User: The target is a TfoX N-terminal domain-containing protein from Gemmatimonadota, and the binder is a 90-residue minibinder.

Target sequence: MERIRDALVRLGERGMREKGVFSGRGFLEGKSTFVIAWDDSIIAKMPPEAYEEALQRAGVVAFAPDGERPMSTWVVVSADVVADDPELAEWVALALRGVRSAPPAKARKGGAPAKSAPRGKRR

Starting binder: MPSPGEQRRIRRLKRQISDAILEVWLLDANIADDDSEMPRADRRAVLAAEAYLASVRISAIKSEREARRVLAELRRIAATLREIKAREDQ

Predicted starting complex, target first:
């Protein structure tokens, strides 16, 4: 749980807002959650340009809240992939860059996200 | 056993349920409620939405009536969460 907070501190980010997301812990940039501690895994929103490559990594799958359809560019990064703090920090940094690069949510009127990367389902 | 026509309608409803699940999930994840001054009624609505999402098993839906009930409830929840988020964004 505290591992993401520690990673953010080491990236120079202190006092980021947090919230409960089901049984997990989400971290926010402004009004957008970008990474969620979920048991020993993490759920992280990838920048669109990094999504396809992330899905090619062993231990990384698309996050599908309904059990089937990917939600935007969110991925589940398994506990094994983020077991070491440097690897966790790299994933957290990537998600933070992604949320900081996204257009402000208020600038959009009910639109769906722009075109997403092709889905890389392994099953 | 449902007819082929009914099976197609159930599949269509399940895709709509999936869309609604994803929308509710995203709304829930983006409501900033940690250490917040969120009204108690809004916090109860967020927790109820999470409880309902955890209860939905799309593969367990076998009838049109059940699918319509689930879809209607998810849409009601999404509307509530949109209102909460809109107040936060002001």
């Amino acid at each position: 749980m505290e591992r993401i907070r520690d990673a953010l501190v080491r990236l120079g980010e202190r006092g980021m807002r947090e919230k409960g997301v089901f049984s997990g812990r989400g971290f926010l940039e402004g009004k957008s959650t970008f990474v969620i501690a979920w048991d020993d895994s993490i759920i992280a929103k990838m920048p669109p340009e990094a999504y396809e490559e992330a899905l090619q990594r062993a231990g990384v799958v698309a996050f599908a809240p309904d059990g089937e359809r990917p939600m935007s560019t969110w991925v589940v990064v398994s506990a094994d992939v983020v077991a070491d703090d440097p690897e966790l920090a790299e994933w957290v940094a990537l998600a933070l860059r992604g949320v900081r690069s996204a257009p402000p949510a208020k600038a959009r009127k009910g639109g769906a996200p722009a075109k997403s990367a092709p889905r890389g389902k392994r099953r | 056993m449902p007819s082929p026509g009914e099976q197609r309608r159930i599949r269509r409803l399940k895709r709509q349920i999936s869309d609604a699940i994803l929308e509710v999930w995203l709304l829930d994840a983006n409501i900033a409620d940690d250490d917040s001054e969120m009204p108690r009624a809004d916090r109860r609505a967020v927790l109820a939405a999470e409880a309902y999402l955890a209860s939905v098993r799309i593969s367990a839906i076998k009838s049109e009536r059940e699918a319509r009930r689930v879809l209607a409830e998810l849409r009601r929840i999404a509307a509530t969460l949109r209102e909460i988020k809109a107040r936060e964004d002001q």

What is the site like?

Reply: It spans strands and loops, with a hydrophobic patch that includes the target's Val21, Phe22, Phe63, Pro65 and Met71, and charged residues such as Lys19, Lys31, Asp66 and Arg69. The binder meets it mainly through helix 1 and the following loop. All structures and outcomes here are a structural model's predictions, plausible but not verified by measurement.

User: Claim: the binder with Ser18Asp, Ile21His, Asn30Leu and Asp34Arg binds better than the start. Agree or disagree?

Reply: Disagree; it is predicted to bind far worse, so the start remains the incumbent. There, helix 1's Ser18 and Ile21 touch target Asp66, Asn30 hydrogen-bonds to target Thr33, and loop residue Asp34 pairs with target Arg25. The variant cannot be placed reliably. Charge repulsion at positions 18 and 34 is plausible, but no substitution is isolated.

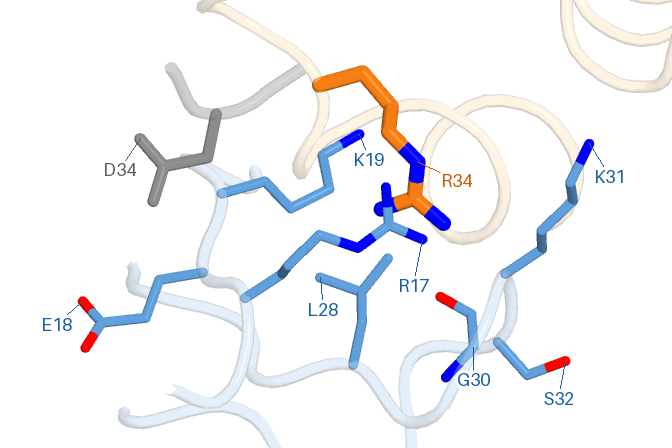
Asp34Arg laid onto the earlier pose, with the old side chain gray, the new one orange and target residues, including Arg17, Glu18 and Lys19, blue. Here and below, any dashes link polar atoms that lie close in one sampled model; a bond that most other predictions lack is treated as absent in the text.

User: Does Trp25Met disrupt association with the target?

Reply: Yes, predicted association suffers badly. From helix 1, Trp25 lies against target Val21, Phe22, Ile36, Phe63, Pro65 and Met71. Methionine yields no dependable pose, probably because a slim, flexible chain cannot cover that patch as the broad indole ring does.

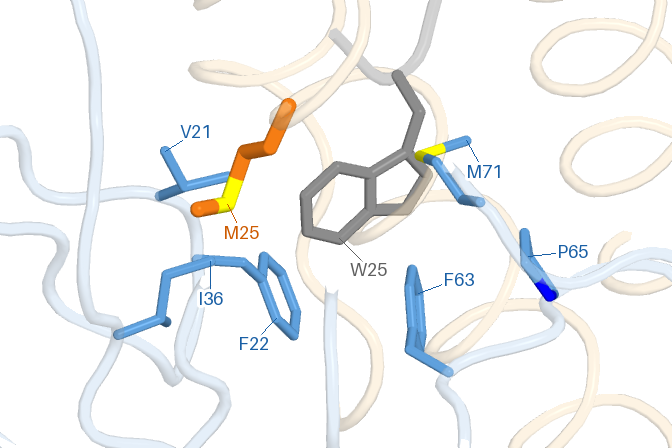
Trp25Met among target Val21, Phe22, Ile36, Phe63, Pro65 and Met71.

User: Which direction does affinity move with Ile31Met?

Reply: Downward, in the prediction. In the binder's loop, Ile31 hydrogen-bonds through its backbone to target Lys19, whereas methionine only grazes target Lys19 and Leu28. The branched side chain may help hold that backbone in position.

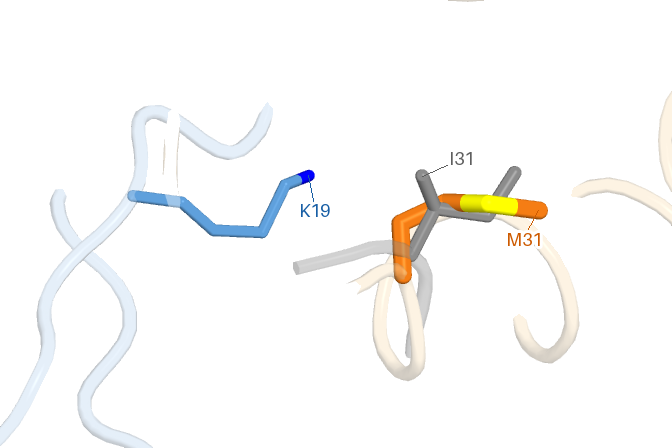
Ile31Met beside target Lys19.

User: Claim: the Ala29Val variant is a better binder than the incumbent. Agree or disagree?

Reply: Agree; it is predicted to bind far better and becomes the incumbent. This helix 1 position keeps its backbone hydrogen bond to target Thr33. Elsewhere, binder Ala32 gains contacts with target Arg17 and Lys31, and binder Trp25 trades target Ile36 for Trp38, though the binder's Asn30 and Asp33 each lose a contact. Valine's extra bulk may seat the helix end more snugly.

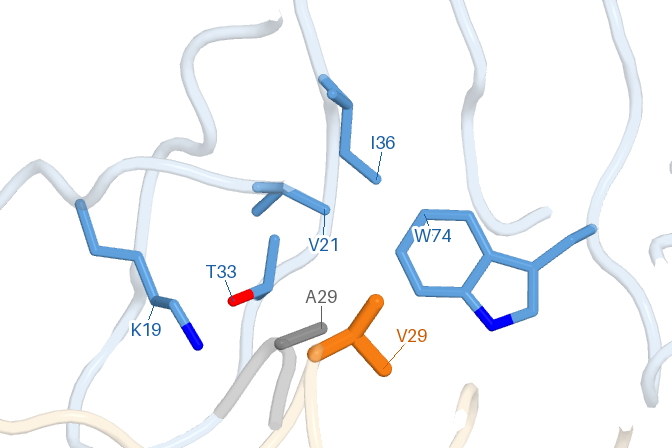
Ala29Val near target Lys19, Val21, Thr33, Ile36 and Trp74.

User: Does Asp19Gln disrupt association?

Reply: Yes, modelled association weakens. Asp19 in helix 1 forms a salt bridge with target Arg69, while neutral glutamine merely rests against it. The bridge from binder Asp28 to target Lys19 also goes. The negative charge at position 19 appears useful.

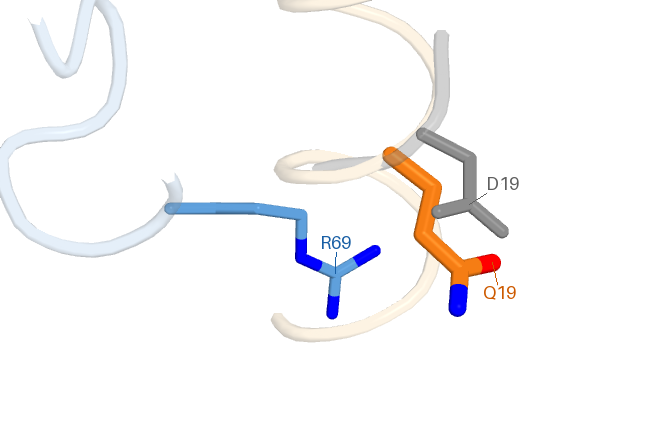
Asp19Gln beside target Arg69.

User: Which way does affinity go with Glu37Gln?

Reply: Predicted affinity stays about level, and the incumbent stands. Neither residue at this loop position holds a lasting target contact, which may explain the tolerance, although binder Asp28 loses its salt bridge to target Lys19.

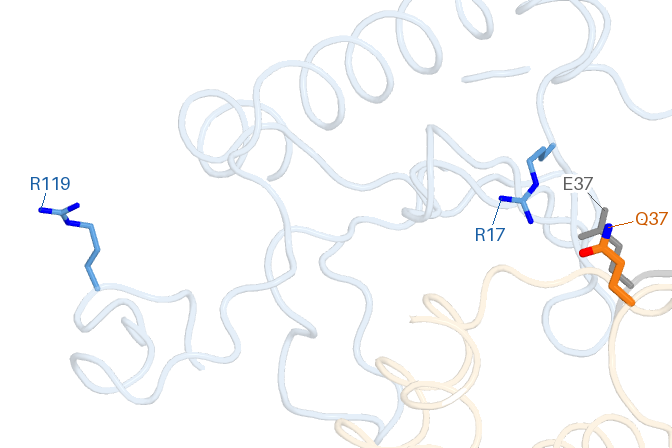
Glu37Gln with target Arg17 and Arg119.

User: Claim: Asp34Leu improves on the incumbent. Agree or disagree?

Reply: Disagree; computed binding is about equal, so Asp34 stays. In the incumbent, this loop residue only brushes target Arg17 and Glu18. Leucine leans on target Arg17, but binder Ala32 loses its hydrogen bond there and binder Asp28 its salt bridge, perhaps cancelling any gain.

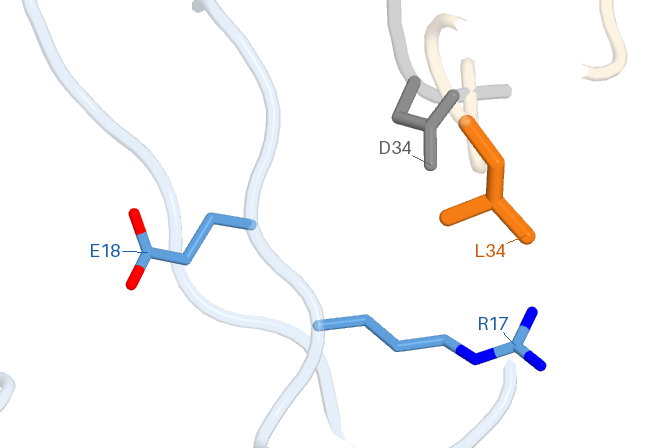
Asp34Leu near target Arg17 and Glu18.

User: Do Ile21Val, Val29Arg, Glu37Pro and Glu50Arg together disrupt association?

Reply: Yes, severely in the prediction, and the binder docks differently. Its residue 21 moves from target Pro65 and Asp66 to Phe22, and its Arg29 sits near the likewise positive target Lys19. In helix 2, Arg50 loses the hydrogen bond and packing that Glu50 has with target Phe22. Binder position 37 still has no stable contact. The blame cannot be divided.

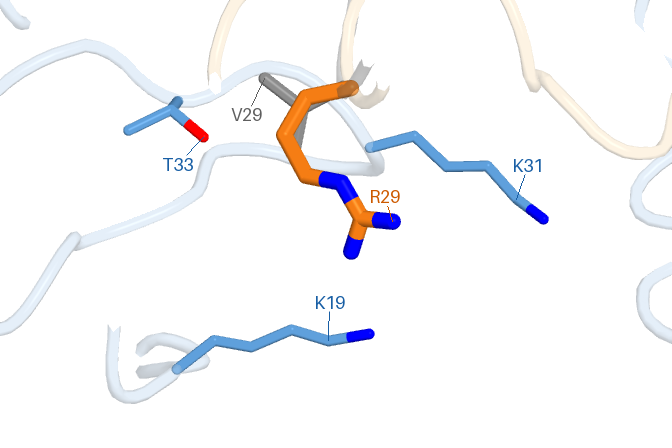
Val29Arg near target Lys19, Lys31 and Thr33, with the old binder laid onto the new pose.

User: Where does affinity move with Gly5Glu, Trp25Phe, Glu50Arg and Asp89Gln?

Reply: Sharply downward, by prediction, with no trustworthy pose. The incumbent's Gly5 has no lasting contact, but its Trp25 covers the hydrophobic patch, its Glu50 holds target Phe22, and its Asp89 in helix 3 pairs with target Lys31. This step may weaken several anchors at once.

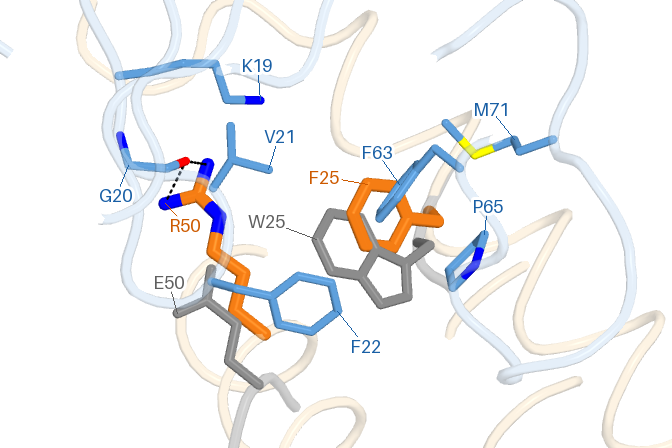
Trp25Phe and Glu50Arg with target residues including Phe22, Phe63, Pro65 and Met71.

User: Claim: the Leu22His variant binds better than the incumbent. Agree or disagree?

Reply: Agree; it is expected to bind better, and His22 is carried forward. Leucine in this helix 1 position touches target Pro65, Asp66 and Arg69. Histidine lies against target Pro65, Arg69 and Met71 and hydrogen-bonds to that arginine's backbone. A ring that both packs and bonds seems to suit this target loop, even though the binder's Asp28 and Ile31 lose backbone bonds to target Lys19.

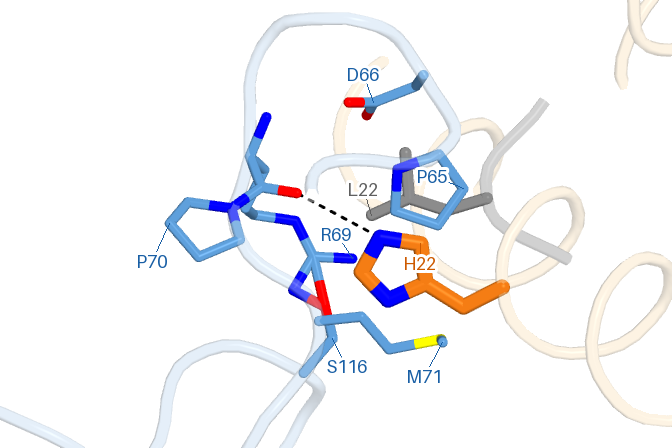
Leu22His beside target Pro65, Asp66, Arg69, Pro70 and Met71.

User: Do His22Lys, Trp25Phe, Ile31Leu and Glu50Arg disrupt association?

Reply: Yes, predicted association is far poorer, and no reliable pose emerges. The binder's Ile31 hardly touches the target in this incumbent, but His22 and Glu50 bond to target backbone and Trp25 fills the hydrophobic patch. Replacing any of these could contribute.

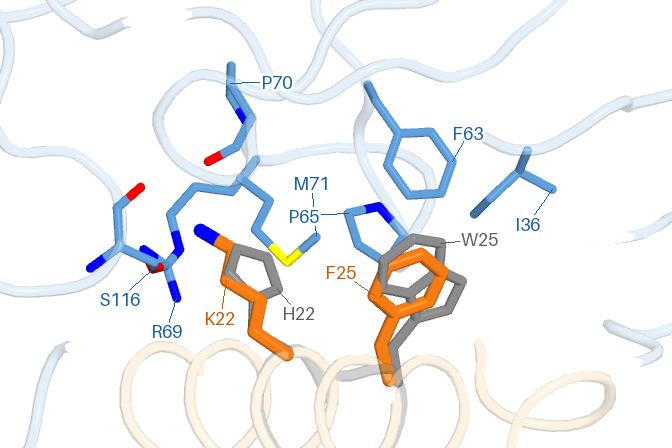
Trp25Phe and His22Lys laid onto the earlier pose, near target Phe63, Pro65, Arg69 and Met71.

User: Which direction does affinity take with Met1Gly, Val24Tyr, Asp33Ala and Asp35Pro?

Reply: Upward, as modelled, and all four enter the incumbent. The pose shifts, and Tyr24 in helix 1 reaches target Phe22, where valine has no stable contact. In the binder's loop, Ala33 and Pro35 touch only lightly, giving up the aspartates' contacts, including salt bridges to target Arg25 and Arg17. Binder position 1 stays unengaged, while binder His22 gains a bond to target Pro70's backbone. Aromatic packing or a stiffer loop might help, but this step cannot separate them.

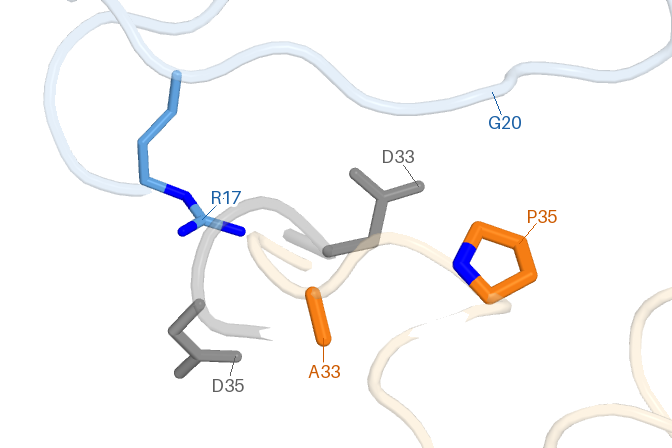
Asp33Ala and Asp35Pro near target Arg17 and Gly20, with the old binder laid onto the new pose.

User: Claim: Asn30Thr makes a better binder. Agree or disagree?

Reply: Disagree; the prediction is about equal, and Asn30 stays. At the end of helix 1, it hydrogen-bonds to target Ser32, while threonine just skims target Lys31. That bond seems dispensable.

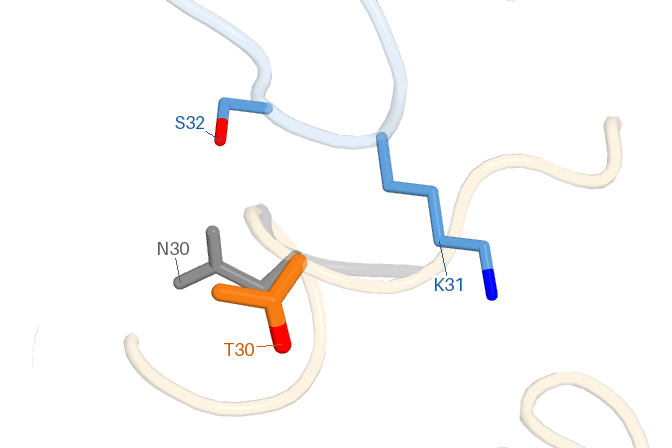
Asn30Thr beside target Lys31 and Ser32.

User: Does Trp25Phe alone disrupt association?

Reply: Yes, computed association is weaker. Phenylalanine retains contact with target Phe22, Phe63, Pro65 and Met71, but loses tryptophan's reach to target Val21 and Trp38. The smaller ring apparently fills only part of the patch.

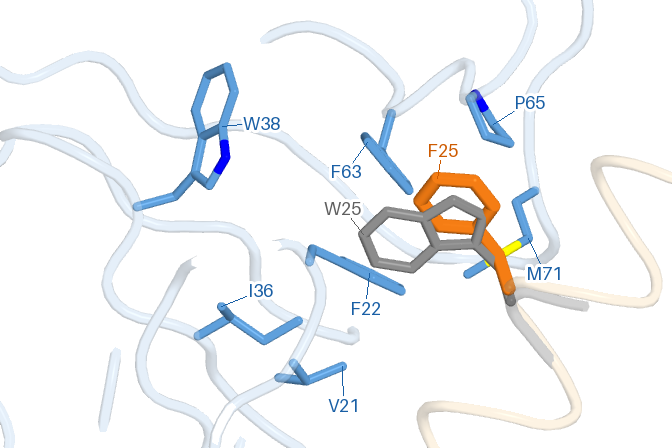
Trp25Phe among target residues including Val21, Phe22, Trp38, Phe63 and Met71.

User: Which way does affinity move with Ser18Glu, Val29Ala, Asp34Glu and Asp89Leu?

Reply: Far downward, in the model, and the variant has no dependable placement. The incumbent's Ser18 bonds to target Asp66 and Arg69, its Val29 rests on target Thr33 and Trp74, and its Asp34 and Asp89 pair with target Arg25 and Lys31. Undoing the favorable Ala29Val probably contributes, though the other substitutions may too.

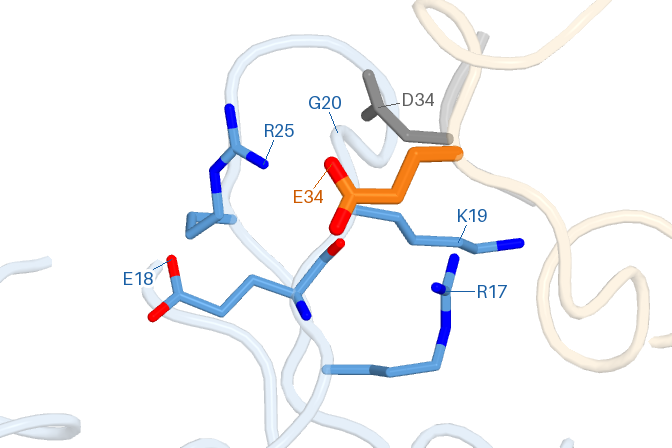
Asp34Glu laid onto the earlier pose, near target Lys19, Gly20 and Arg25.

User: Claim: Ser18Gln, Asp34Glu, Glu37Arg and Asp89Tyr together beat the incumbent. Agree or disagree?

Reply: Disagree; predicted binding is far worse. Binder Gln18 still touches target Asp66 and finds hydrogen bonds nearby, but binder positions 34, 37 and 89 lose their salt bridges to target Arg25, Arg17 and Lys31, respectively. That combined loss is a plausible cause.

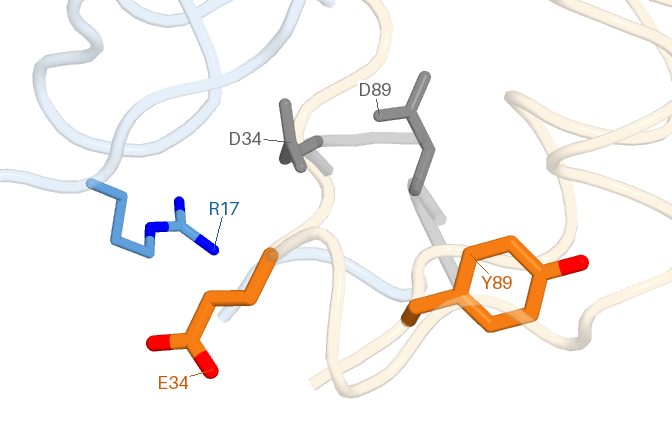
Asp34Glu and Asp89Tyr with target Arg17, the old binder laid onto the new pose.

User: Do Leu26Gly, Ala32Pro, Ser59Pro and Asp89Asn disrupt association?

Reply: Yes, modelled association falls steeply, and the pose shifts. Binder position 26 lets go of target Met71, position 32 of target Arg17 and Lys31, and position 89 of target Lys31. In a binder loop, Pro59 newly touches target Glu68. Glycine loosens helices and proline restricts the backbone, so altered shape may add to these losses.

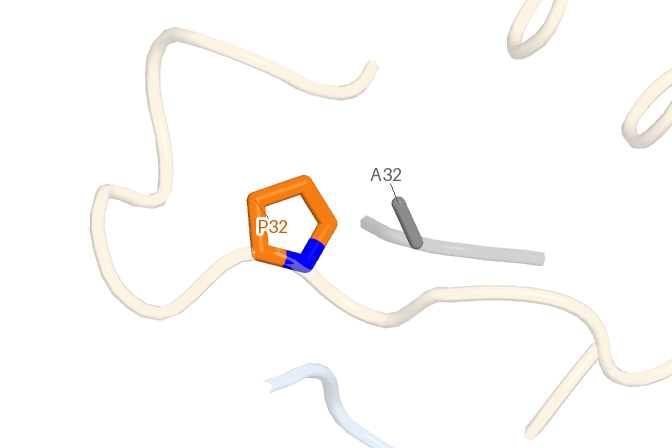
Ala32Pro, with the old binder laid onto the new pose and no target residue close enough to draw.

User: Where does affinity go with Asn30Leu, Ala32Leu, Ala33Val and Glu50Asp?

Reply: It is predicted to drop a long way. Binder positions 30 and 32 lose hydrogen bonds to target Ser32 and Arg17, while binder position 33 remains marginal. The binder's Asp50 still touches target Phe22 but no longer bonds to its backbone, perhaps being too short. No single culprit is established.

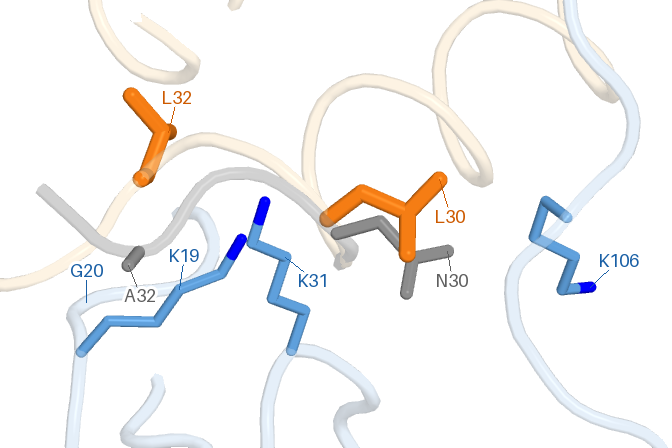
Ala32Leu and Asn30Leu near target Lys19, Gly20 and Lys31, with the old binder laid onto the new pose.

User: Claim: Leu26Gly alone gives a better binder. Agree or disagree?

Reply: Disagree; it is expected to bind far worse. Leu26 in helix 1 presses against target Met71, which glycine scarcely reaches. Binder Val29 also loses its packing against target Thr33 and Trp74, despite new contacts elsewhere. Leucine probably supplies both hydrophobic contact and helix stability.

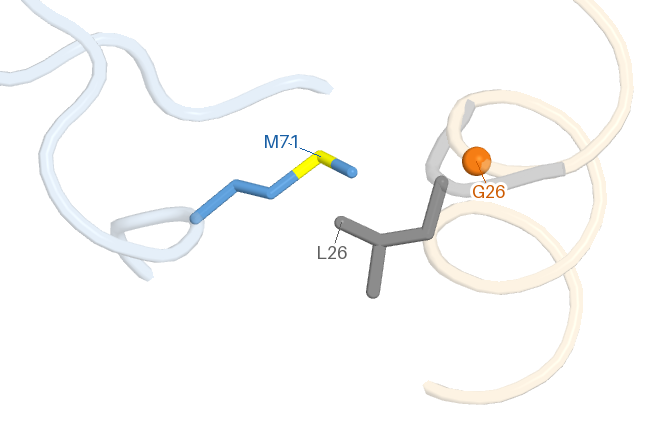
Leu26Gly beside target Met71.

User: Which design ranks best overall?

Reply: The one carrying Met1Gly, Leu22His, Val24Tyr, Ala29Val, Asp33Ala and Asp35Pro. It is predicted to bind far better than the start, with a confidently modelled interface.

Final binder: GPSPGEQRRIRRLKRQISDAIHEYWLLDVNIAADPSEMPRADRRAVLAAEAYLASVRISAIKSEREARRVLAELRRIAATLREIKAREDQ

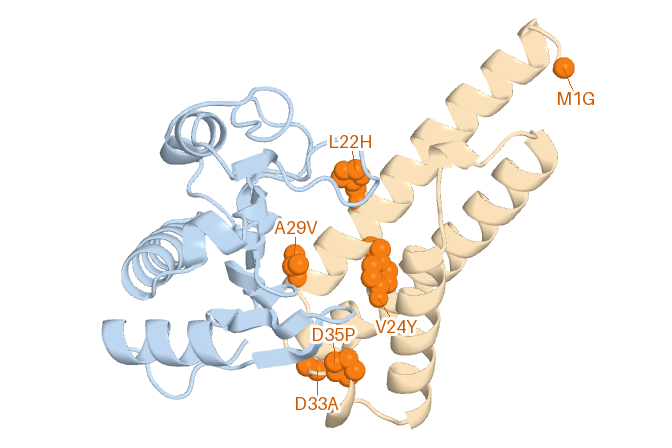
The whole final complex, with the target pale blue, the binder pale orange and side chains that differ from the start as orange spheres.

User: What does this target want from a binder?

Reply: The predictions favor a first helix that covers the hydrophobic patch, with a large aromatic at position 25, best served by tryptophan among those tried, leucine at 26 and valine at 29. Toward target Arg69, they favor histidine at binder position 22 for packing and backbone bonding, and a negative aspartate at 19. In the binder's loop, isoleucine is preferred to methionine at 31.

Support for the binder's small polar Ser18, aromatic Tyr24 and acidic Glu50 and Asp89 is less direct, since they change only in groups. Binder positions 30, 34 and 37 tolerate the single substitutions tried, although 34 and 37 are tested alone only where they lack their final salt bridges.

The predictions argue against shrinking the side chains at 25, 26 or 29 and against neutralizing 19. More tentatively, they disfavor arginine at 29 or 50, and removing several salt bridges to the target's basic residues at once.